# Mutating a nanobody against a viral nucleoside diphosphate kinase

A small alanine in a helix is the hub of this site: the nanobody both packs against it and hydrogen-bonds to its backbone. It belongs to the target, a nucleoside diphosphate kinase from unclassified viruses (possibly one domain of the protein). Every structure and every effect on binding described here comes from computation, not experiment.

Target: MNQRTFALVKSGAVSRGSVPRILDIIRAGGLEIVREEAVVPLSLDVAKQLYCGKEDMPYWTILMVSVTGSSGVYAMVLEGPDAVKKWRAMMGASKCDGSPTWRDTIRGRFGGPGEADNAVHGSDSPEAAEREIELFFPCVKH

Starting nanobody: QVQLQESGGGLVQAGGSLRLSCAASGSTSIPYFMGWYRQAPGKQREFVAISINGETFYAGSVKGRFTISRDNAKNTVYLQMNSLEPEDTAVYYCNVFIRGELYWGQGTQVTVSA

A model of the two together, with the target as the first chain:
């Protein structure tokens, strides 16, 4: 059963030129990239919509900083069986979690210091994926 | 450099089973992911199954018939293929992600006769 998820390369990883390698790893993990677009820069309004519902969290400013850098972001729609869960497994933990493979996760390999520079975003549910896909890739024809 | 050695392919009648193996040598690191892809004649390479950090994912066409497993002590991934059908005929490739590098095997032929 093919599922779609939203995926985003955040400003830190974009600024370091990491996008091509991240795409190679996505494909090697068995996900297809069916839409993709650089957004340079991501507006604060869209960033707030991406993280809607998190405004009161102590990490809110970290989320905004992570995606609003001047190098922009790289937005994608990924497709494959269990794509939401698979993409999140590939992303890995935001910080080193002591596991022997963390440094090979996308966040472990392409993230920077601190939680704000953790390389990528992924939808946390199929429902979030639908909303986030529409936010970045609205239907051109109705 | 990491070397991949695939084995277990061959000719089998429909309804039969095969077990593929892919061993990664040349590194003591545990691979982040190990997986299987296949390419039938005239078609693009397609995803079959993958093991990522202890979780497994399958293509819909093989779910319930194929099982991926791995032995981290040997850096080896297995694909148990049951209830094989002629449509499973393809060259099967393993891939392995170790220490930031992606490696692909040379492939092993699986042929399922009616």
């Amino acid at each position: 059963m093919n599922q779609r998820t939203f995926a985003l390369v955040k400003s830190g990883a974009v600024s370091r030129g990491s996008v091509p390698r991240i795409l190679d790893i996505i494909r090697a993990g068995g996900l297809e990239i069916v839409r993709e677009e650089a957004v340079v820069p991501l507006s604060l309004d869209v960033a707030k919509q991406l993280y809607c519902g998190k405004e009161d969290m102590p990490y809110w400013t970290i989320l905004m900083v992570s995606v609003t850098g001047s190098s922009g972001v790289y937005a994608m729609v990924l497709e494959g069986p269990d794509a939401v869960k698979k993409w999140r497994a590939m992303m890995g933990a935001s910080k080193c979690d002591g596991s022997p493979t963390w440094r090979d996760t996308i966040r472990g390999r392409f993230g920077g210091p601190g939680e704000a520079d953790n390389a990528v975003h992924g939808s946390d549910s199929p429902e979030a994926a639908e909303r986030e896909i529409e936010l970045f890739f609205p239907c051109v024809k109705h | 450099q990491v070397q991949l050695q695939e084995s277990g392919g061959g000719l089998v009648q429909a309804g039969g089973s095969l077990r593929l193996s892919c061993a990664a040598s040349g590194s003591t690191s545990i691979p982040y992911f190990m997986g299987w892809y296949r390419q039938a004649p005239g078609k693009q390479r397609e995803f079959v199954a993958i093991s990522i950090n202890g979780e497994t994912f399958y293509a819909g066409s093989v779910k319930g018939r194929f099982t991926i497993s791995r032995d981290n002590a040997k850096n080896t991934v297995y694909l148990q293929m049951n209830s094989l059908e002629p449509e499973d005929t393809a060259v099967y490739y393993c891939n392995v992600f170790i220490r930031g590098e992606l490696y692909w095997g040379q492939g092993t032929q699986v042929t399922v006769s009616a």

Numbering runs sequentially along each chain and follows no antibody scheme. The alanine is target Ala28, met by binder Phe33, Tyr37, Asn95 and Leu102. The binder's CDR2 covers the target from Asp82 to Met90, while CDR1 and CDR3 converge on target Asp104.

## F33W and I50P

With F33W in CDR1 and I50P in CDR2, predicted affinity is far lower than at the start. Binder Phe33 and Ile50 normally lie against target Ala28 and Gly29, respectively, and the variant has no reliable pose. The larger ring may crowd this surface, or proline may distort the binder's strand, but the pair cannot be separated.

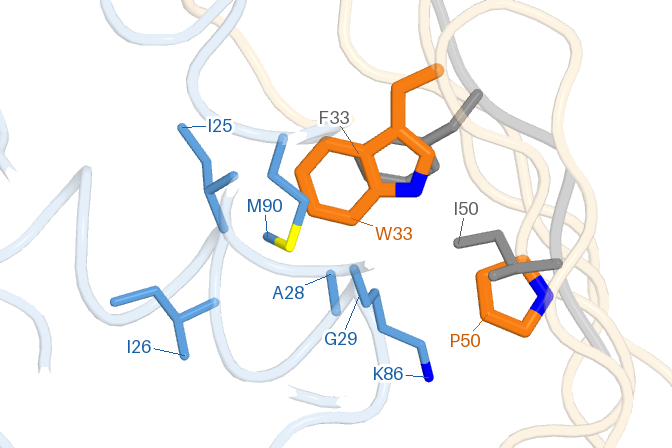
F33W and I50P near target Ala28, Gly29 and Met90, with old side chains in gray, new ones in orange and target residues in blue. Throughout, dashed lines are the polar contacts of just the one model drawn; the text follows the consensus of the predictions, so the two can differ.

## E55M and N95S

The predicted effect of E55M in CDR2 with N95S in CDR3 is negative. Binder Met55 rests against target Lys85, which the glutamate only grazes, but Ser95 loses the asparagine's hydrogen bond to the backbone of target Ala28. Serine may be too short to reach, though either mutation could be responsible.

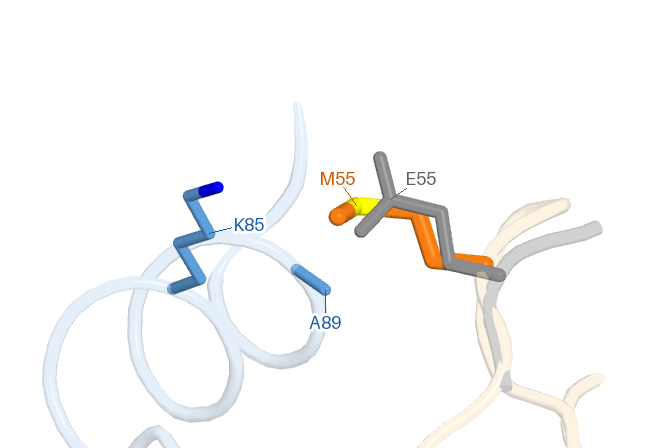
E55M beside target Lys85 and Ala89.

## R99Q

R99Q in CDR3 leaves predicted affinity essentially unchanged. Arginine and glutamine both hydrogen-bond to target Asp104 through their backbone, which probably explains why the swap matters little. The starting nanobody remains the best design so far.

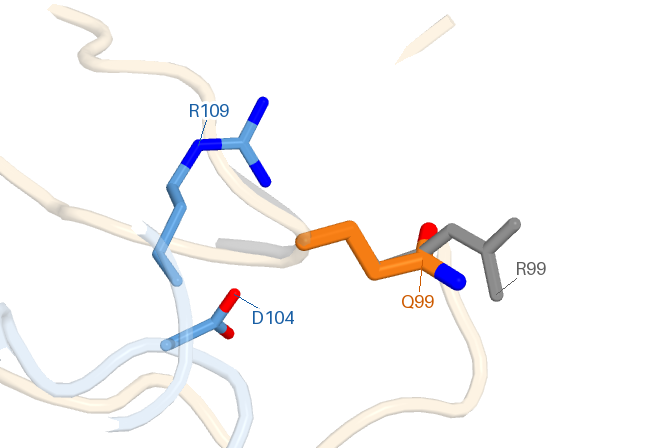
R99Q beside target Asp104 and Arg109.

## F57S

F57S in CDR2 has a strongly negative predicted effect. Binder Phe57 spreads across target Asp82, Lys85, Lys86 and Ala89, and with serine the nanobody cannot be placed with confidence. Lysines offer long nonpolar stems beneath their charges, so a broad ring plausibly suits this patch better than a small hydroxyl.

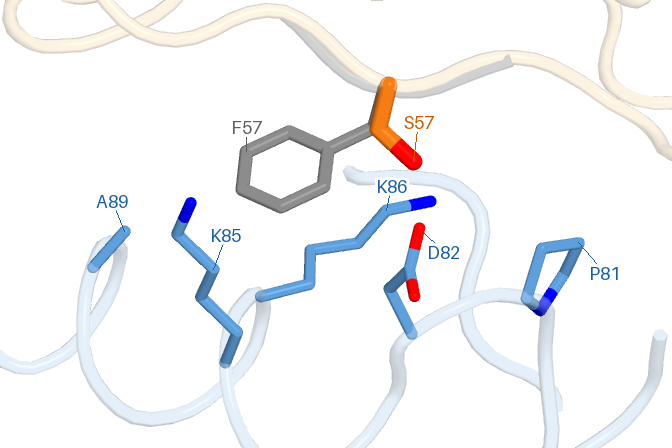
F57S laid onto the earlier design's pose, near target Asp82, Lys85, Lys86 and Ala89.

## Y32N and F57E

Combining Y32N in CDR1 with F57E in CDR2 gives much lower predicted affinity. Binder Tyr32 sits against target Met90, Asp104 and Thr105 and hydrogen-bonds to the backbone of target Ala89 and Met90. Without this ring and that of Phe57, no dependable pose emerges. Lost packing is a likely cause, and the new glutamate may also repel target Asp82.

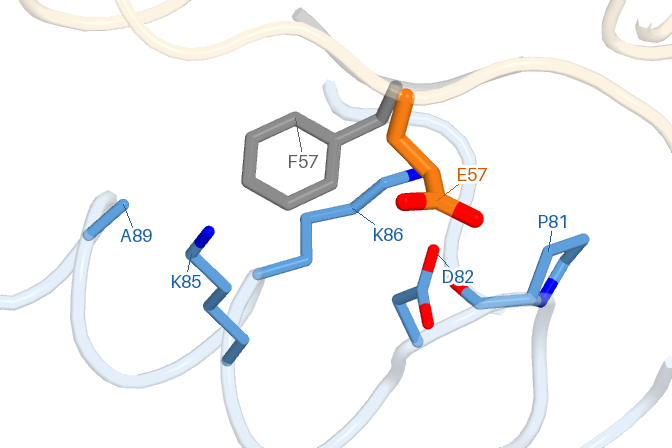
F57E laid onto the earlier design's pose, near target Asp82, Lys85 and Lys86.

## I52L

The predicted effect of I52L in CDR2 is about neutral. Leucine covers target Ala89 and Met90 as isoleucine does. Binder Asn53 gains a hydrogen bond to the backbone of target Ala89, and binder Glu55 a salt bridge to target Lys85, while binder Phe57 loses contact with target Ala89. These shifts may cancel, and the mutation is not kept.

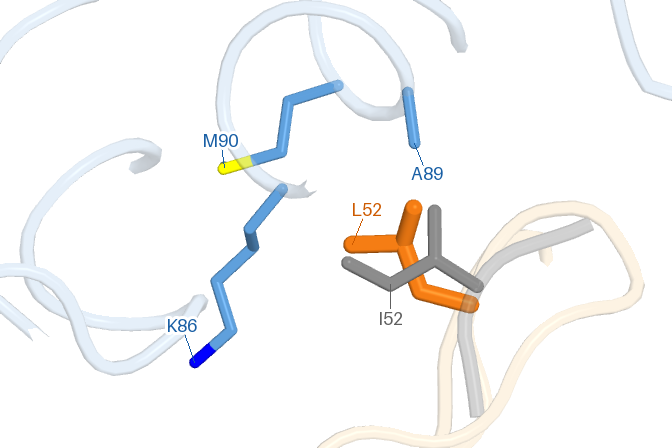
I52L beside target Lys86, Ala89 and Met90.

## P31I and G100L

Predicted affinity falls sharply with P31I in CDR1 and G100L in CDR3. Binder Pro31 only brushes target Thr101, whereas the backbone of binder Gly100 hydrogen-bonds to target Arg21 and Asp104. The variant's pose is too uncertain to read. Glycine may allow a backbone shape or close approach that leucine cannot, although losing the proline could also matter.

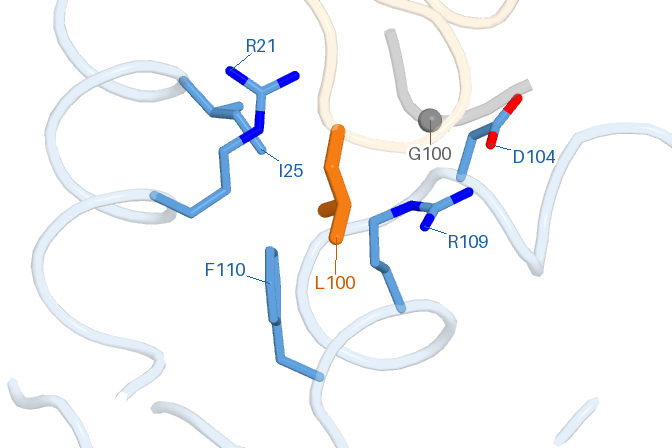
G100L laid onto the earlier design's pose, near target Arg21, Asp104 and Arg109.

## L102I

L102I in CDR3 has a positive predicted effect. Leucine reaches only target Ala28, while isoleucine also meets Asp24 and Ile25 on the same helix. Branching closer to the backbone seems to fit this helical face better. Binder Phe33 also picks up target Gly29, and binder Glu55 forms a salt bridge with target Lys85. This becomes the best design so far.

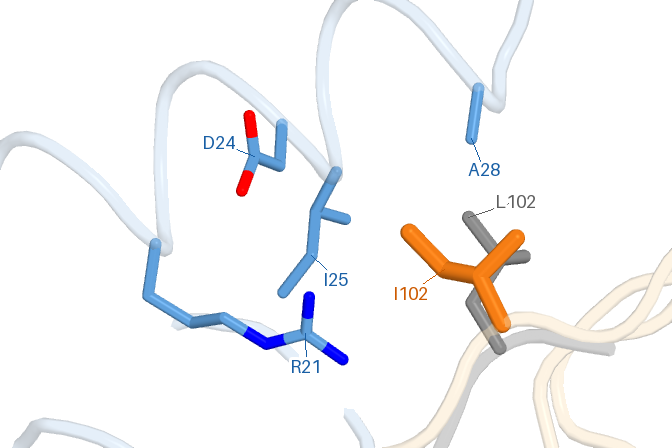
L102I beside target Asp24, Ile25 and Ala28.

## F97L

Adding F97L in CDR3 makes predicted affinity higher. Phenylalanine presses against target Ile25 and Asp104, which leucine hardly reaches, and binder Phe47 in the framework gains contact with target Lys86. The local contacts do not explain the gain, though a smaller residue may let the nanobody settle differently. F97L is carried forward with L102I.

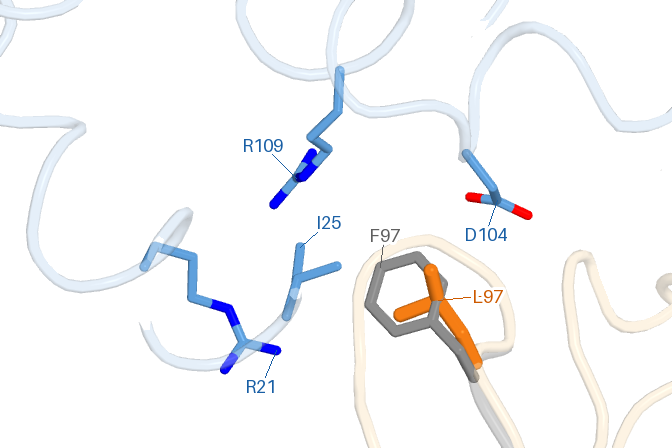
F97L beside target Ile25 and Asp104.

## P31Q

For P31Q in CDR1, predicted affinity is lower than for the best design so far. Proline skims target Thr101, and glutamine does little more at Pro100 and Thr101. Elsewhere, the binder gains contacts with target Met90, Lys86 and Arg109, but its Phe47 leaves target Lys86 and its Gly100 loses the hydrogen bond to target Asp104. Proline may therefore help by shaping the loop, and it stays.

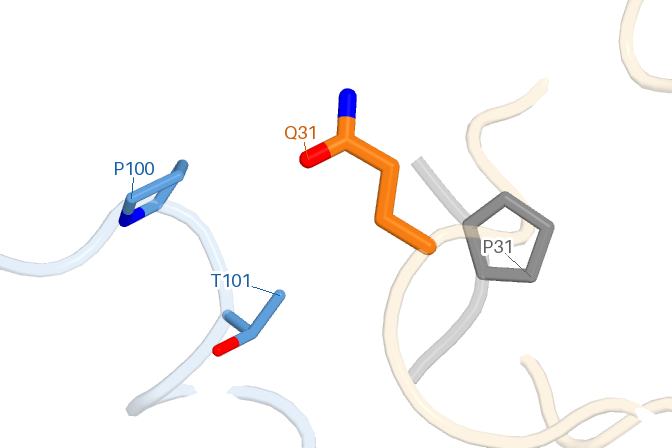
P31Q beside target Pro100 and Thr101.

## Y32F and R99Q

Together, Y32F in CDR1 and R99Q in CDR3 have a positive predicted effect. Binder Phe32 gives up the tyrosine's hydrogen bond to the backbone of target Ala89 but keeps its packing against target Met90, Thr101, Asp104 and Thr105. Binder Gln99 retains the backbone hydrogen bond to target Asp104, and binder Leu97 now sits against that aspartate.

The ring thus seems to matter more than the hydroxyl. R99Q alone is neutral in the starting nanobody, which hints at Y32F, but neither is isolated in this background. Both join the best design so far.

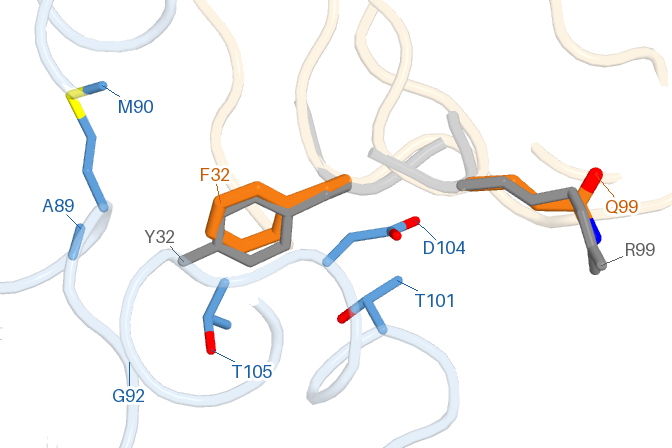
Y32F and R99Q near target Met90, Thr101, Asp104 and Thr105.

## F32K and G100S

F32K in CDR1 with G100S in CDR3 leaves predicted affinity far lower. The variant replaces both the ring lying between target Met90 and Thr105 and the glycine bonded to target Arg21 and Asp104, and it has no trustworthy pose. A flexible, charged lysine probably substitutes poorly for the ring, and serine may strain CDR3. Their shares of the loss are unknown.

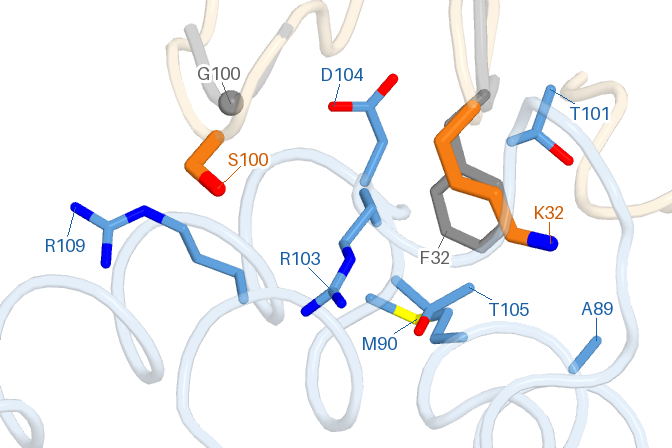
F32K and G100S near target Met90, Asp104, Thr105 and Arg109.

## F57S in the updated background

Made in the best design so far, F57S has a negative predicted effect. This time a pose is available: binder Ser57 touches target Asp82 and hydrogen-bonds to it and to the backbone of target Pro81. However, the ring's packing against target Lys85, Lys86 and Ala89 is gone, and binder Phe47 also loses target Lys86. The new hydrogen bonds apparently do not repay the lost surface.

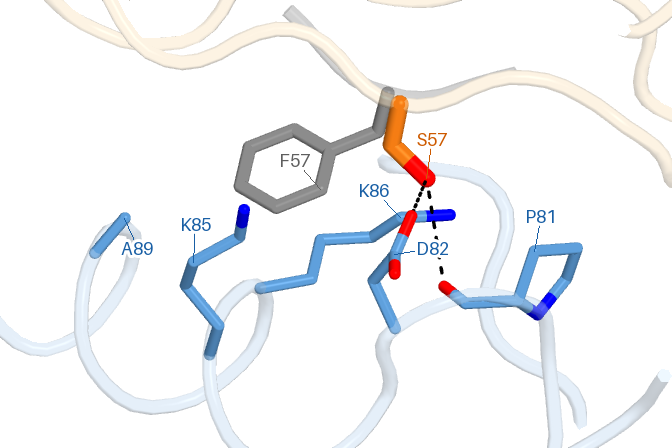
F57S beside target Pro81, Asp82, Lys85 and Lys86.

## I30H and I52W

A large drop in predicted affinity follows I30H in CDR1 and I52W in CDR2. Binder Ile30 normally covers target Pro100 and Thr101, and binder Ile52 covers target Ala89 and Met90. The variant cannot be positioned reliably. Since leucine is tolerated at binder position 52, tryptophan may simply be too large, but the more polar histidine could contribute too.

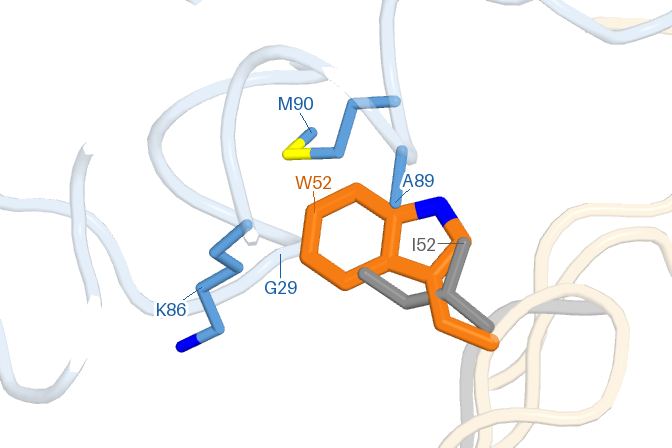
I52W laid onto the earlier design's pose, near target Lys86, Ala89 and Met90.

## F32P and F33W

The predicted effect of F32P with F33W, both in CDR1, is strongly negative. Binder Pro32 keeps only target Asp104, losing Met90, Thr101 and Thr105, while binder Trp33 meets target Ala28 and Gly29 as phenylalanine does. New hydrogen bonds reach target Gly29 and Arg109, but binder Leu97 and Gly100 both let go of target Asp104. The contacts point toward the lost ring, though tryptophan is not cleared. Neither mutation is kept.

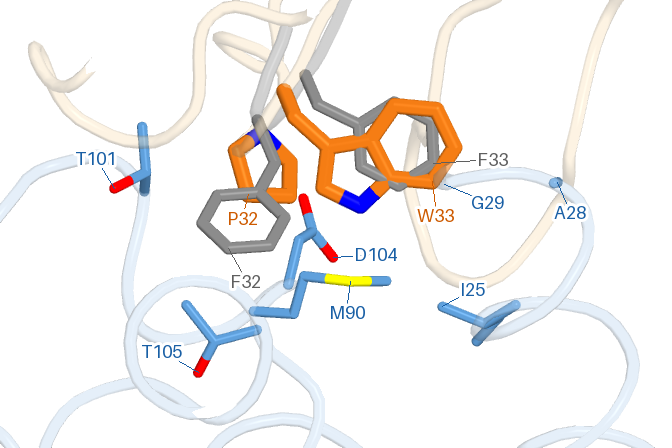
F32P and F33W near target Ala28, Gly29, Met90 and Asp104.

## The design with Y32F, F97L, R99Q and L102I

The best design overall carries these four mutations. Its predicted affinity is far higher than the starting nanobody's, and its interface is modelled with confidence.

Final nanobody: QVQLQESGGGLVQAGGSLRLSCAASGSTSIPFFMGWYRQAPGKQREFVAISINGETFYAGSVKGRFTISRDNAKNTVYLQMNSLEPEDTAVYYCNVLIQGEIYWGQGTQVTVSA

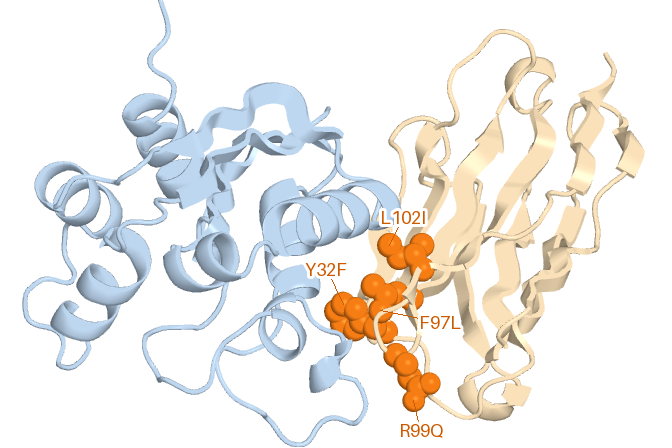
The whole final complex, with the target in pale blue, the binder in pale orange and side chains that differ from the start as orange spheres.

## What this target wants from a binder

The predictions favor aromatic rings at binder positions 32 and 57: phenylalanine against target Met90, Thr101, Asp104 and Thr105, and another across target Asp82, Lys85, Lys86 and Ala89. They favor medium aliphatic side chains nearby, with isoleucine at binder position 102 along the target's Asp24 to Ala28 helix, leucine at binder position 97, and either at 52.

The favored design also keeps binder Phe33 and Ile50 over target Ala28 and Gly29, with binder Tyr37 and Asn95 bonded to the backbone of target Ala28. Binder positions 99 and 100 hold target Asp104 through their backbone, with arginine or glutamine acceptable at 99, and binder Glu101 pairs with target Arg21.

The predictions argue against trading the ring at binder position 57 for serine, or binder Pro31 for glutamine. Less directly, because the mutations come in pairs, they disfavor removing the binder's ring at 32, placing tryptophan at 33 or 52 or proline at 50, shortening Asn95, and giving Gly100 a side chain.